Editing a minibinder against an FMN reductase

The target is an FMN reductase from Paracoccaceae.

Target sequence: MNILAISGSLREASTNTALLRALADAAPEGMEITLCEKIGQLPIFSPDLEDPLRPPIVAEFAAQIAAAEGLIIACPEYVHALPGGFKNAIDWLVSGSEIIAKPIFLAQATSRGKDVLADLQRVLGTVSERFYPAPMLCVPLLSKTPEDIAKHVQDPQIRAEIDLFLDAVCRAVMAQEVD

Starting binder sequence: GIRELRRQIERVRQMVRDNNRDARDYKRDYEENRENFTEEEYEARKEMYWWTFEQYVDQLGVLFAALRAAKAS

Predicted complex (target, then binder):
């Protein structure tokens, strides 16, 4: 089972990206989680840039989504909303079929962020029929250093929460097979 | 029903692809044959492609909402 973990952060040192890395490291046998950290490298969407020859980096991003059986998105809240780079990534996916029926799950590195969650529901609801607002993983990592994050996700209680989330993702992906 | 809504979504998605292809072809024609256009003609057509894209995305939003409602029944 191949899962693509998409970081909505535009910074490498993001706590959301660190959470997704921890999920990839904790993936159970039979699940492979690949990180996508390249949202910020996508060109700004314009209809006149999208014909059968999408920009190569956009085509690569879409191909990663097409190859995945499910998506896990961790998205920080920038200025009470989605990061602009993440919204732009979704704009590029409107015309394709890669995301429409792809199961989508959320992970958050904070117990706050209700505005970004509402935005994710509205935006993803415009392009997807399989967005799952639950189950959702929430591991508060605010103000932790990268070293502290690596230690924190090894805590047995946090690890158990991660394992429960990934098990639920796996079951939802398997149960939601069309046909 | 759900099957019809999925067909409508696919149809509108194809309209988005067609619009975006036409926008690219028009941009290429403008760039290669500048003497055949005014700036006003080019900007007006570019604005039309953006507006059309926005209309189709609005339609997708309505269709996905209807699909979610149908699946909940």
């Amino acid at each position: 089972m191949n899962i693509l973990a998409i970081s909505g952060s535009l910074r490498e040192a993001s706590t959301n990206t660190a959470l997704l890395r921890a999920l990839a490291d904790a993936a159970p046998e039979g699940m492979e989680i690949t990180l996508c950290e390249k949202i910020g490298q996508l060109p700004i969407f314009s209809p006149d840039l999208e014909d059968p020859l999408r920009p190569p980096i956009v085509a690569e991003f879409a191909a990663q989504i097409a190859a995945a059986e499910g998506l896990i998105i961790a998205c920080p809240e920038y200025v009470h909303a989605l990061p602009g780079g993440f919204k732009n990534a979704i704009d590029w996916l409107v015309s394709g079929s890669e995301i429409i029926a792809k199961p989508i799950f959320l992970a958050q590195a904070t117990s706050r962020g209700k505005d970004v969650l509402a935005d994710l529901q509205r935006v993803l609801g415009t392009v997807s029929e399989r967005f799952y607002p639950a189950p959702m993983l929430c591991v508060p990592l605010l103000s932790k250093t990268p070293e502290d994050i690596a230690k924190h996700v090894q805590d047995p209680q946090i690890r158990a929460e991660i394992d429960l989330f990934l098990d639920a993702v796996c079951r939802a992906v398997m149960a939601q097979e069309v046909d | 029903g759900i099957r019809e809504l999925r067909r409508q979504i696919e149809r509108v998605r194809q309209m988005v692809r067609d619009n975006n292809r036409d926008a690219r072809d028009y941009k290429r024609d403008y760039e290669e044959n500048r003497e055949n256009f005014t700036e006003e003609e080019y900007e007006a057509r570019k604005e039309m492609y953006w507006w059309t894209f926005e209309q189709y995305v609005d339609q997708l939003g309505v269709l996905f909402a209807a699909l979610r409602a149908a699946k909940a029944s």

All structures and binding effects described here are computational predictions, not measurements.

In the first round, which way does binding move when the binder changes from A to R at position 23?

Prediction: Sharply downward. A23, on the binder's first helix, rests against the target's P47 and D48. With arginine there, no reliable bound arrangement emerges. D48 might seem an inviting partner for a positive charge, but the long side chain probably lacks room. The starting design remains the template, the best design so far and the base for the next edit.

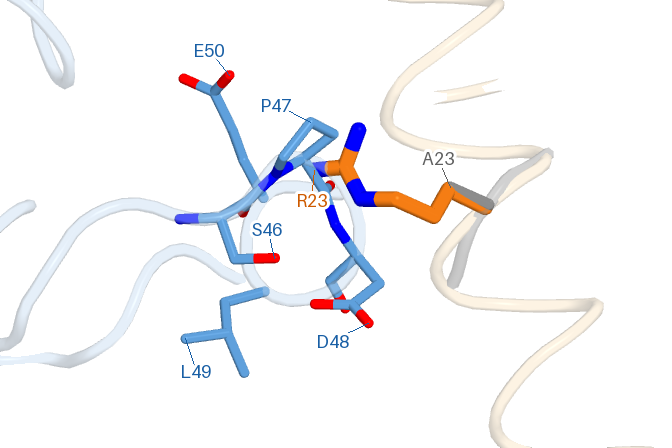
A to R at position 23, laid onto the earlier design's pose near target residues S46 to E50, with the old side chain gray, the new one orange and the target's residues blue. The close-ups each come from a single predicted structure, whose polar contacts are dashed; a bond that most other predictions lack is treated as absent in the text.

Is A to L at position 23 likely to harm binding?

Prediction: Yes, it is likely harmful. Leucine reaches the target's D48 but not P47. The binder's K27 gains a salt bridge to D48, while its W50 loses touch with the target's F45. Since both larger residues fare worse, this spot seems to need a small one, and alanine stays.

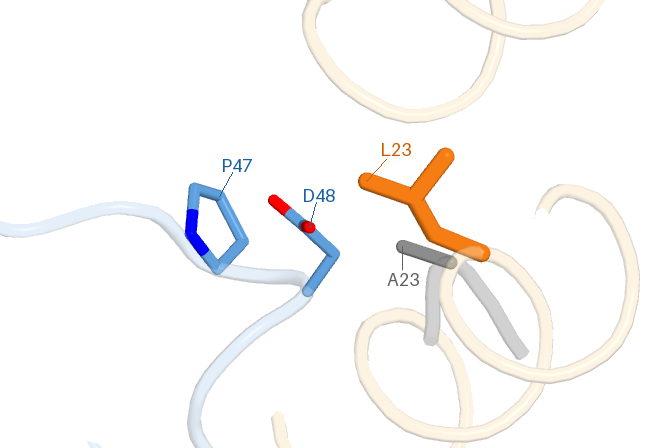
A to L at position 23, beside the target's P47 and D48.

Should R to Q at position 3 be a priority when choosing binders to make?

Prediction: There is no particular reason, as binding is about unchanged. Neither side chain holds a steady contact with the target from this spot near the start of the first helix, so the charge appears dispensable. The template keeps R3.

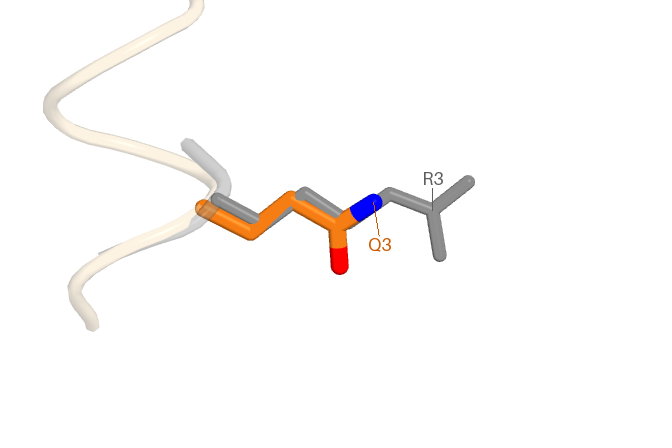
R to Q at position 3, with no target residue close enough to draw.

Does R to Q at position 17 leave less affinity than the template has?

Prediction: No, it leaves about the same. The binder's R17 lies against the target's S95 and hydrogen bonds to its backbone, whereas glutamine only grazes that residue. The bond apparently contributes little. The edit is not carried forward.

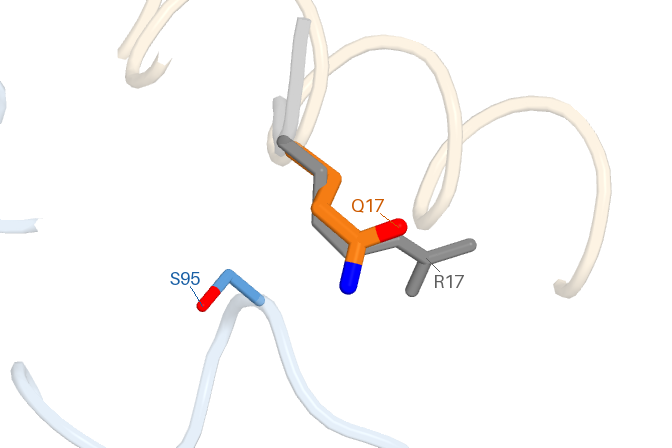
R to Q at position 17, near the target's S95.

Does R to Y at position 24 weaken binding?

Prediction: No, it strengthens it. On the first helix, R24 touches the target's D48 and D51 and hydrogen bonds to the backbone of L53. Tyrosine gives up that bond and lies along D48, L49, E50 and D51. A flat ring may cover this stretch better than a flexible chain, despite the acidic surroundings. The gain comes even though the binder's R13 loses contact with the target's I100, and its R17 with S95. Y24 joins the template.

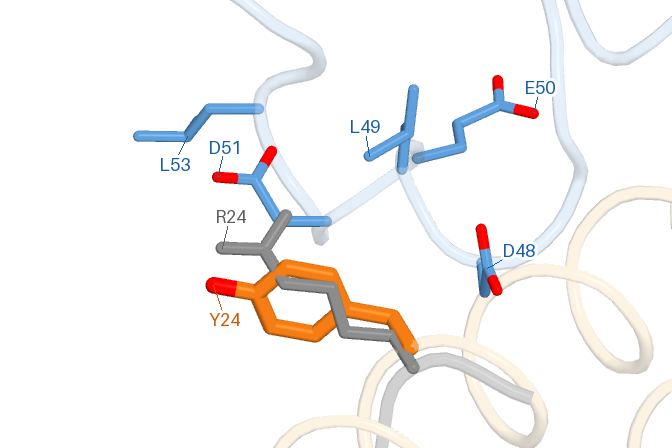
R to Y at position 24, with the target's D48 to D51 and L53.

In which direction does V to L at position 16 move binding?

Prediction: Downward. The binder's V16 sits against the target's S95. Leucine adds a contact with the target's V94, as does the binder's V57. The extra contacts do not explain the decline, though the longer side chain may crowd a snug spot. Valine stays.

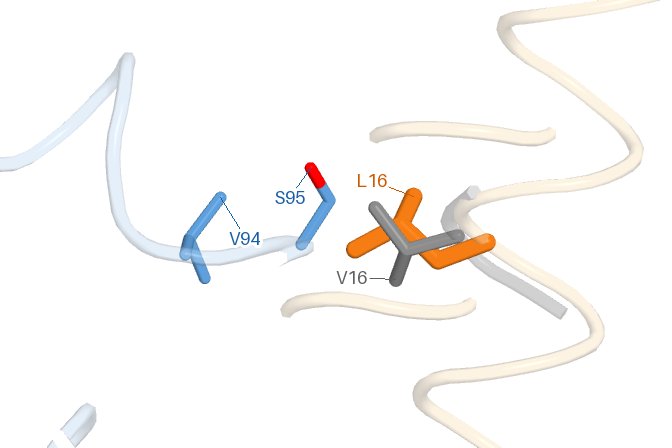
V to L at position 16, beside the target's V94 and S95.

Would F to I at position 53 be harmful?

Prediction: Yes, very much so. F53, on the binder's second helix, nestles against the target's F45 and P47, and the isoleucine variant has no dependable bound structure. Aromatic rings pair well with both phenylalanine and proline, and a shorter, branched side chain probably cannot fill the same space. F53 is retained.

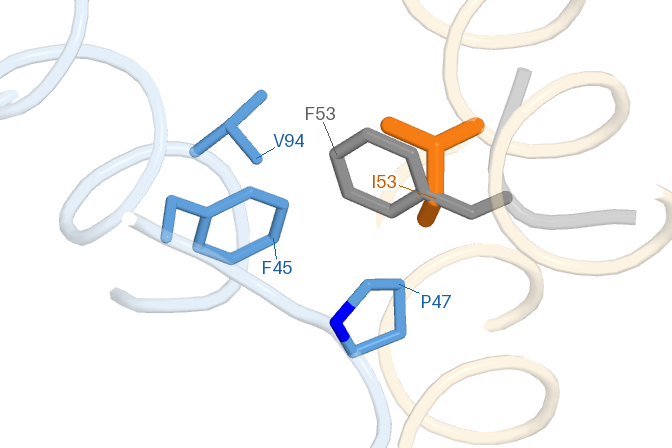
F to I at position 53, with the target's F45, P47 and V94.

Does R to E at position 6 deserve priority?

Prediction: No, binding falls steeply. R6, on the first helix, forms salt bridges with the target's E129 and E177. Glutamate removes them and puts a negative charge near E129, where repulsion is expected. The binder's I2 also loses touch with the target's D179, and contacts shift around the binder's R13 and R17. The template keeps R6.

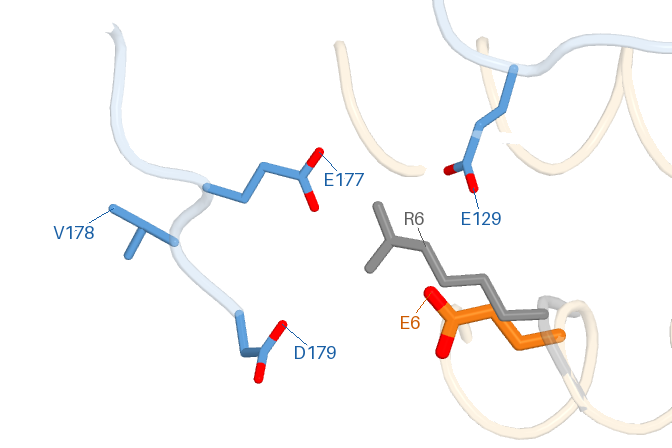
R to E at position 6, near the target's E129 and E177 to D179.

Does the variant with R to I at position 6 retain less affinity than the template?

Prediction: Yes, far less. Isoleucine makes no salt bridges and only brushes the target's E129, and the binder's I2 again loses D179. An uncharged residue also does badly, so repulsion alone is unlikely to explain the previous round. The attraction itself seems to matter, and R6 stays.

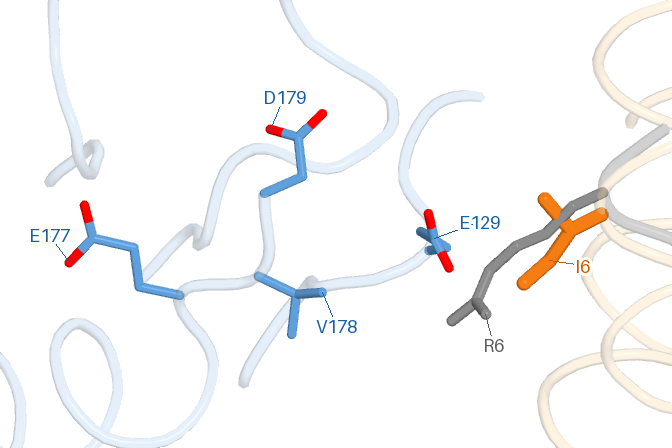
R to I at position 6, near the target's E129 and E177 to D179.

Is binding weakened by W to F at position 50?

Prediction: No, it is strengthened. From the second helix, W50 covers the target's F45, S46 and P47, while phenylalanine settles on P47 and D48. The binder's A23 loses contact with P47, but its R21 now meets the target's P52 and its Y24 hydrogen bonds to D51. The smaller ring may let the first helix sit more comfortably against the target. F50 joins Y24 in the template.

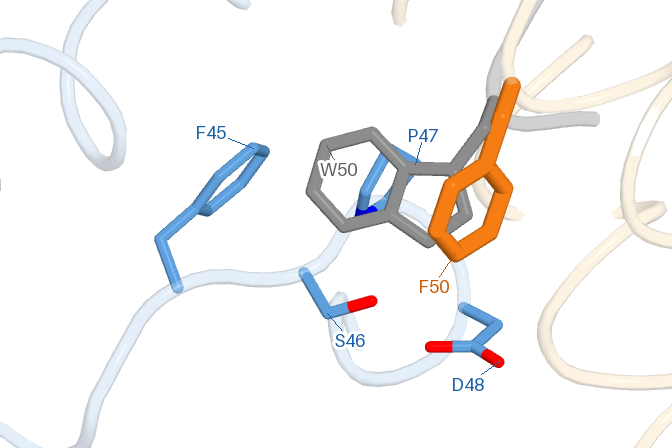
W to F at position 50, with the target's F45 to D48.

Which way does binding go with V to I at position 57?

Prediction: Steeply downward. V57, on the second helix, only lightly touches the target's V94 and T126, and isoleucine makes firmer contact with V94. That looks harmless, so the contacts do not account for the loss. As at position 16, there may be little room for added bulk. Valine is kept.

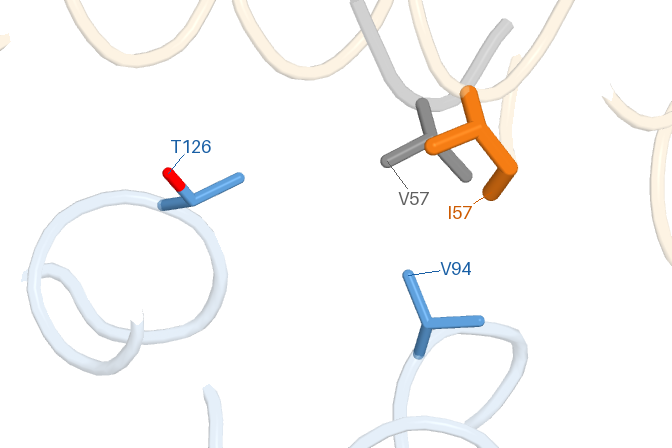
V to I at position 57, near the target's V94 and T126.

Is F to M at position 50 likely to hurt binding?

Prediction: Yes, it probably does. Methionine keeps the contact with the target's P47 but loses D48, and the binder's Y24 no longer hydrogen bonds to D51. New contacts from the binder's V16 to V94 and from A23 to P47 do not make up for it. A greasy but flexible chain seems a poor substitute for the ring, so F50 stays.

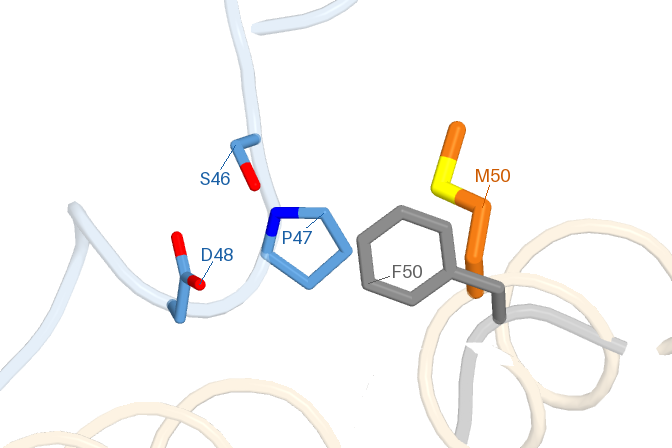
F to M at position 50, with the target's S46, P47 and D48.

Should R to Q at position 6 move up the list of binders to make?

Prediction: No, it belongs well down, because binding drops sharply. In the current template, R6 forms salt bridges with the target's E129 and D179. Glutamine manages a hydrogen bond to E129 but carries no charge. Acidic, hydrophobic and neutral polar replacements all fare much worse, which points to a need for positive charge. R6 remains.

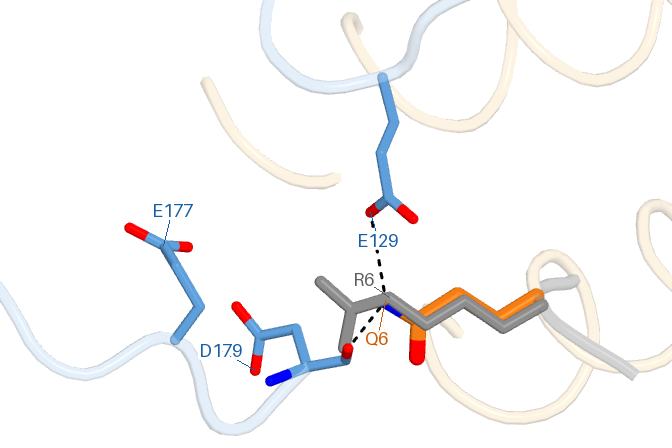
R to Q at position 6, with the target's E129, E177 and D179.

Does going back from Y to R at position 24 leave less affinity than the template has?

Prediction: Yes, much less. Y24 now spans the target's D48 to P52 and hydrogen bonds to D51. Arginine bonds to the backbone of D51 and reaches L53, but loses L49 and E50, while the binder's R21 lets go of P52. Tyrosine thus comes out ahead with either W or F at position 50, and it stays.

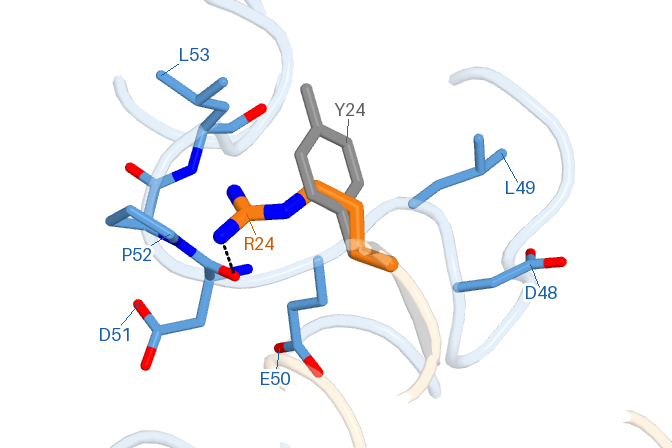
Y to R at position 24, along the target's D48 to L53.

Does F to N at position 50 weaken binding?

Prediction: Yes, it does. Small, polar asparagine merely skims the target's S46 and P47, where phenylalanine sits firmly on P47 and D48. The binder's R21 contact with P52 and Y24 bond to D51 also disappear, suggesting again that F50 supports the fit of the first helix. The template is unchanged.

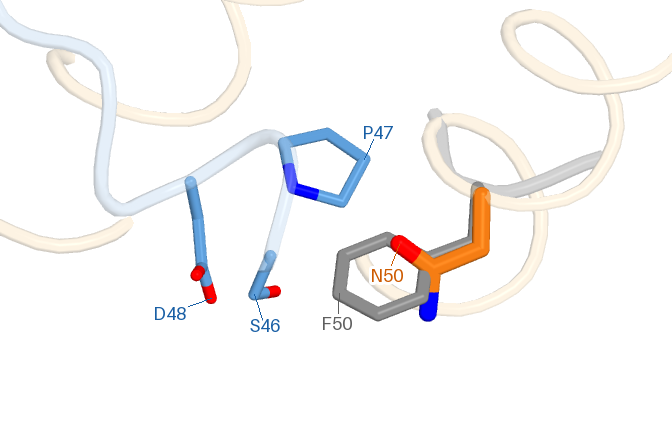
F to N at position 50, with the target's S46, P47 and D48.

What is the direction of any change in binding with Y to H at position 24?

Prediction: There is no clear change. Histidine loses the target's E50 and P52 but keeps D48, L49 and the hydrogen bond to D51. What it shares with tyrosine, and arginine lacks, is an aromatic ring that reaches L49, which may be what counts. Y24 remains in the template.

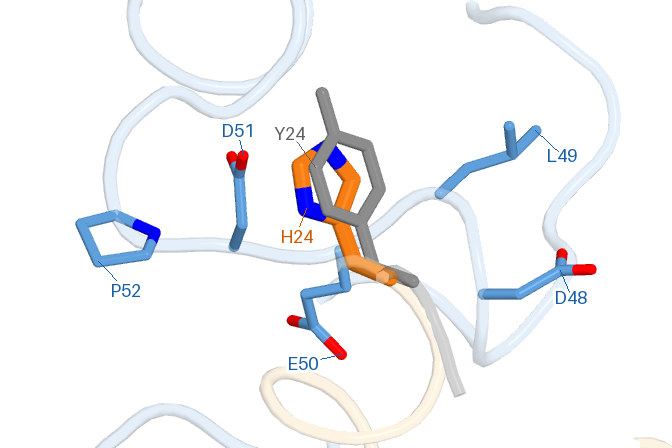
Y to H at position 24, along the target's D48 to P52.

Is K to R at position 27 likely to be harmful?

Prediction: No, it is likely neutral. On the first helix, K27 leans against the target's D48 and L49. Arginine keeps the charge and the D48 contact, and trades L49 for a hydrogen bond to the backbone of D48. The exchange seems roughly even, and lysine stays.

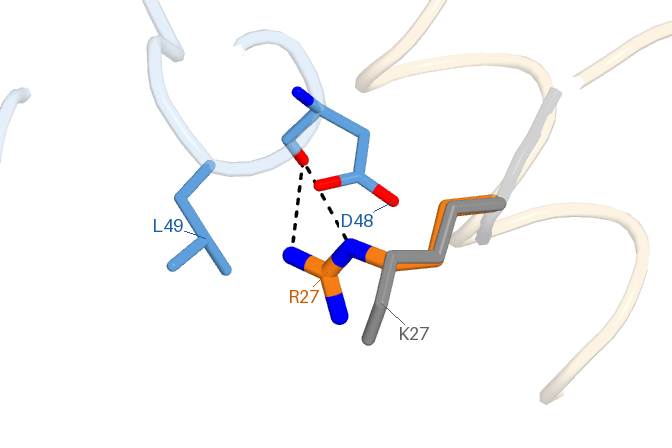
K to R at position 27, beside the target's D48 and L49.

Is R to Q at position 13 worth prioritizing?

Prediction: No, binding falls. R13, on the first helix, runs along the target's S95, G96 and S97 and hydrogen bonds to the backbone of S95. Glutamine instead bonds to the backbones of V94 and G96 and touches I100. The binder's R17 regains its bond to S95 and is no longer close to the like charge of the target's R54. These gains apparently cannot replace arginine's long reach across the loop, so R13 is kept.

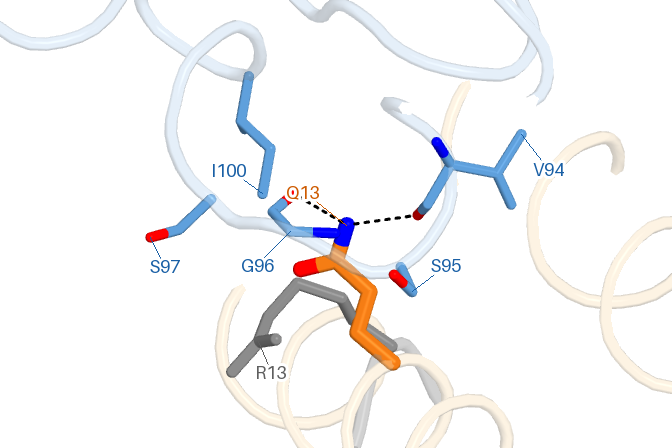
R to Q at position 13, with the target's V94 to S97 and I100.

The best design overall carries two edits, R to Y at position 24 and W to F at position 50. It is predicted to bind far better than the starting design, and its modelled interface is a confident one.

Final binder sequence: GIRELRRQIERVRQMVRDNNRDAYDYKRDYEENRENFTEEEYEARKEMYFWTFEQYVDQLGVLFAALRAAKAS

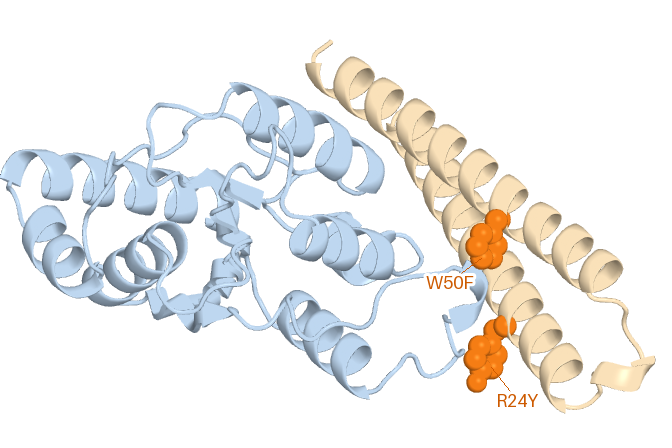
The final complex, with the target pale blue, the binder pale orange and the side chains that differ from the start as orange spheres.

For this target, the predictions favor aromatic rings around the stretch from F45 to P52. On the binder, that means phenylalanine at 53 against the target's F45 and P47, phenylalanine at 50 against P47 and D48, and tyrosine or histidine at 24, hydrogen bonding to D51. They also favor arginine at binder position 6, facing the acidic patch around the target's E129, and at 13, along S95 to S97.

The binder's N20 meets the target's P47 and E50, while F64, L67, R68 and K71 together cover G125 to E129, but no round tests their importance. Positions 3 and 17 tolerate glutamine, and 27 takes lysine or arginine.

The predictions argue against enlarging the binder's A23, V16 or V57, replacing the rings at 24, 50 or 53 with nonaromatic side chains, and removing the positive charge at position 6.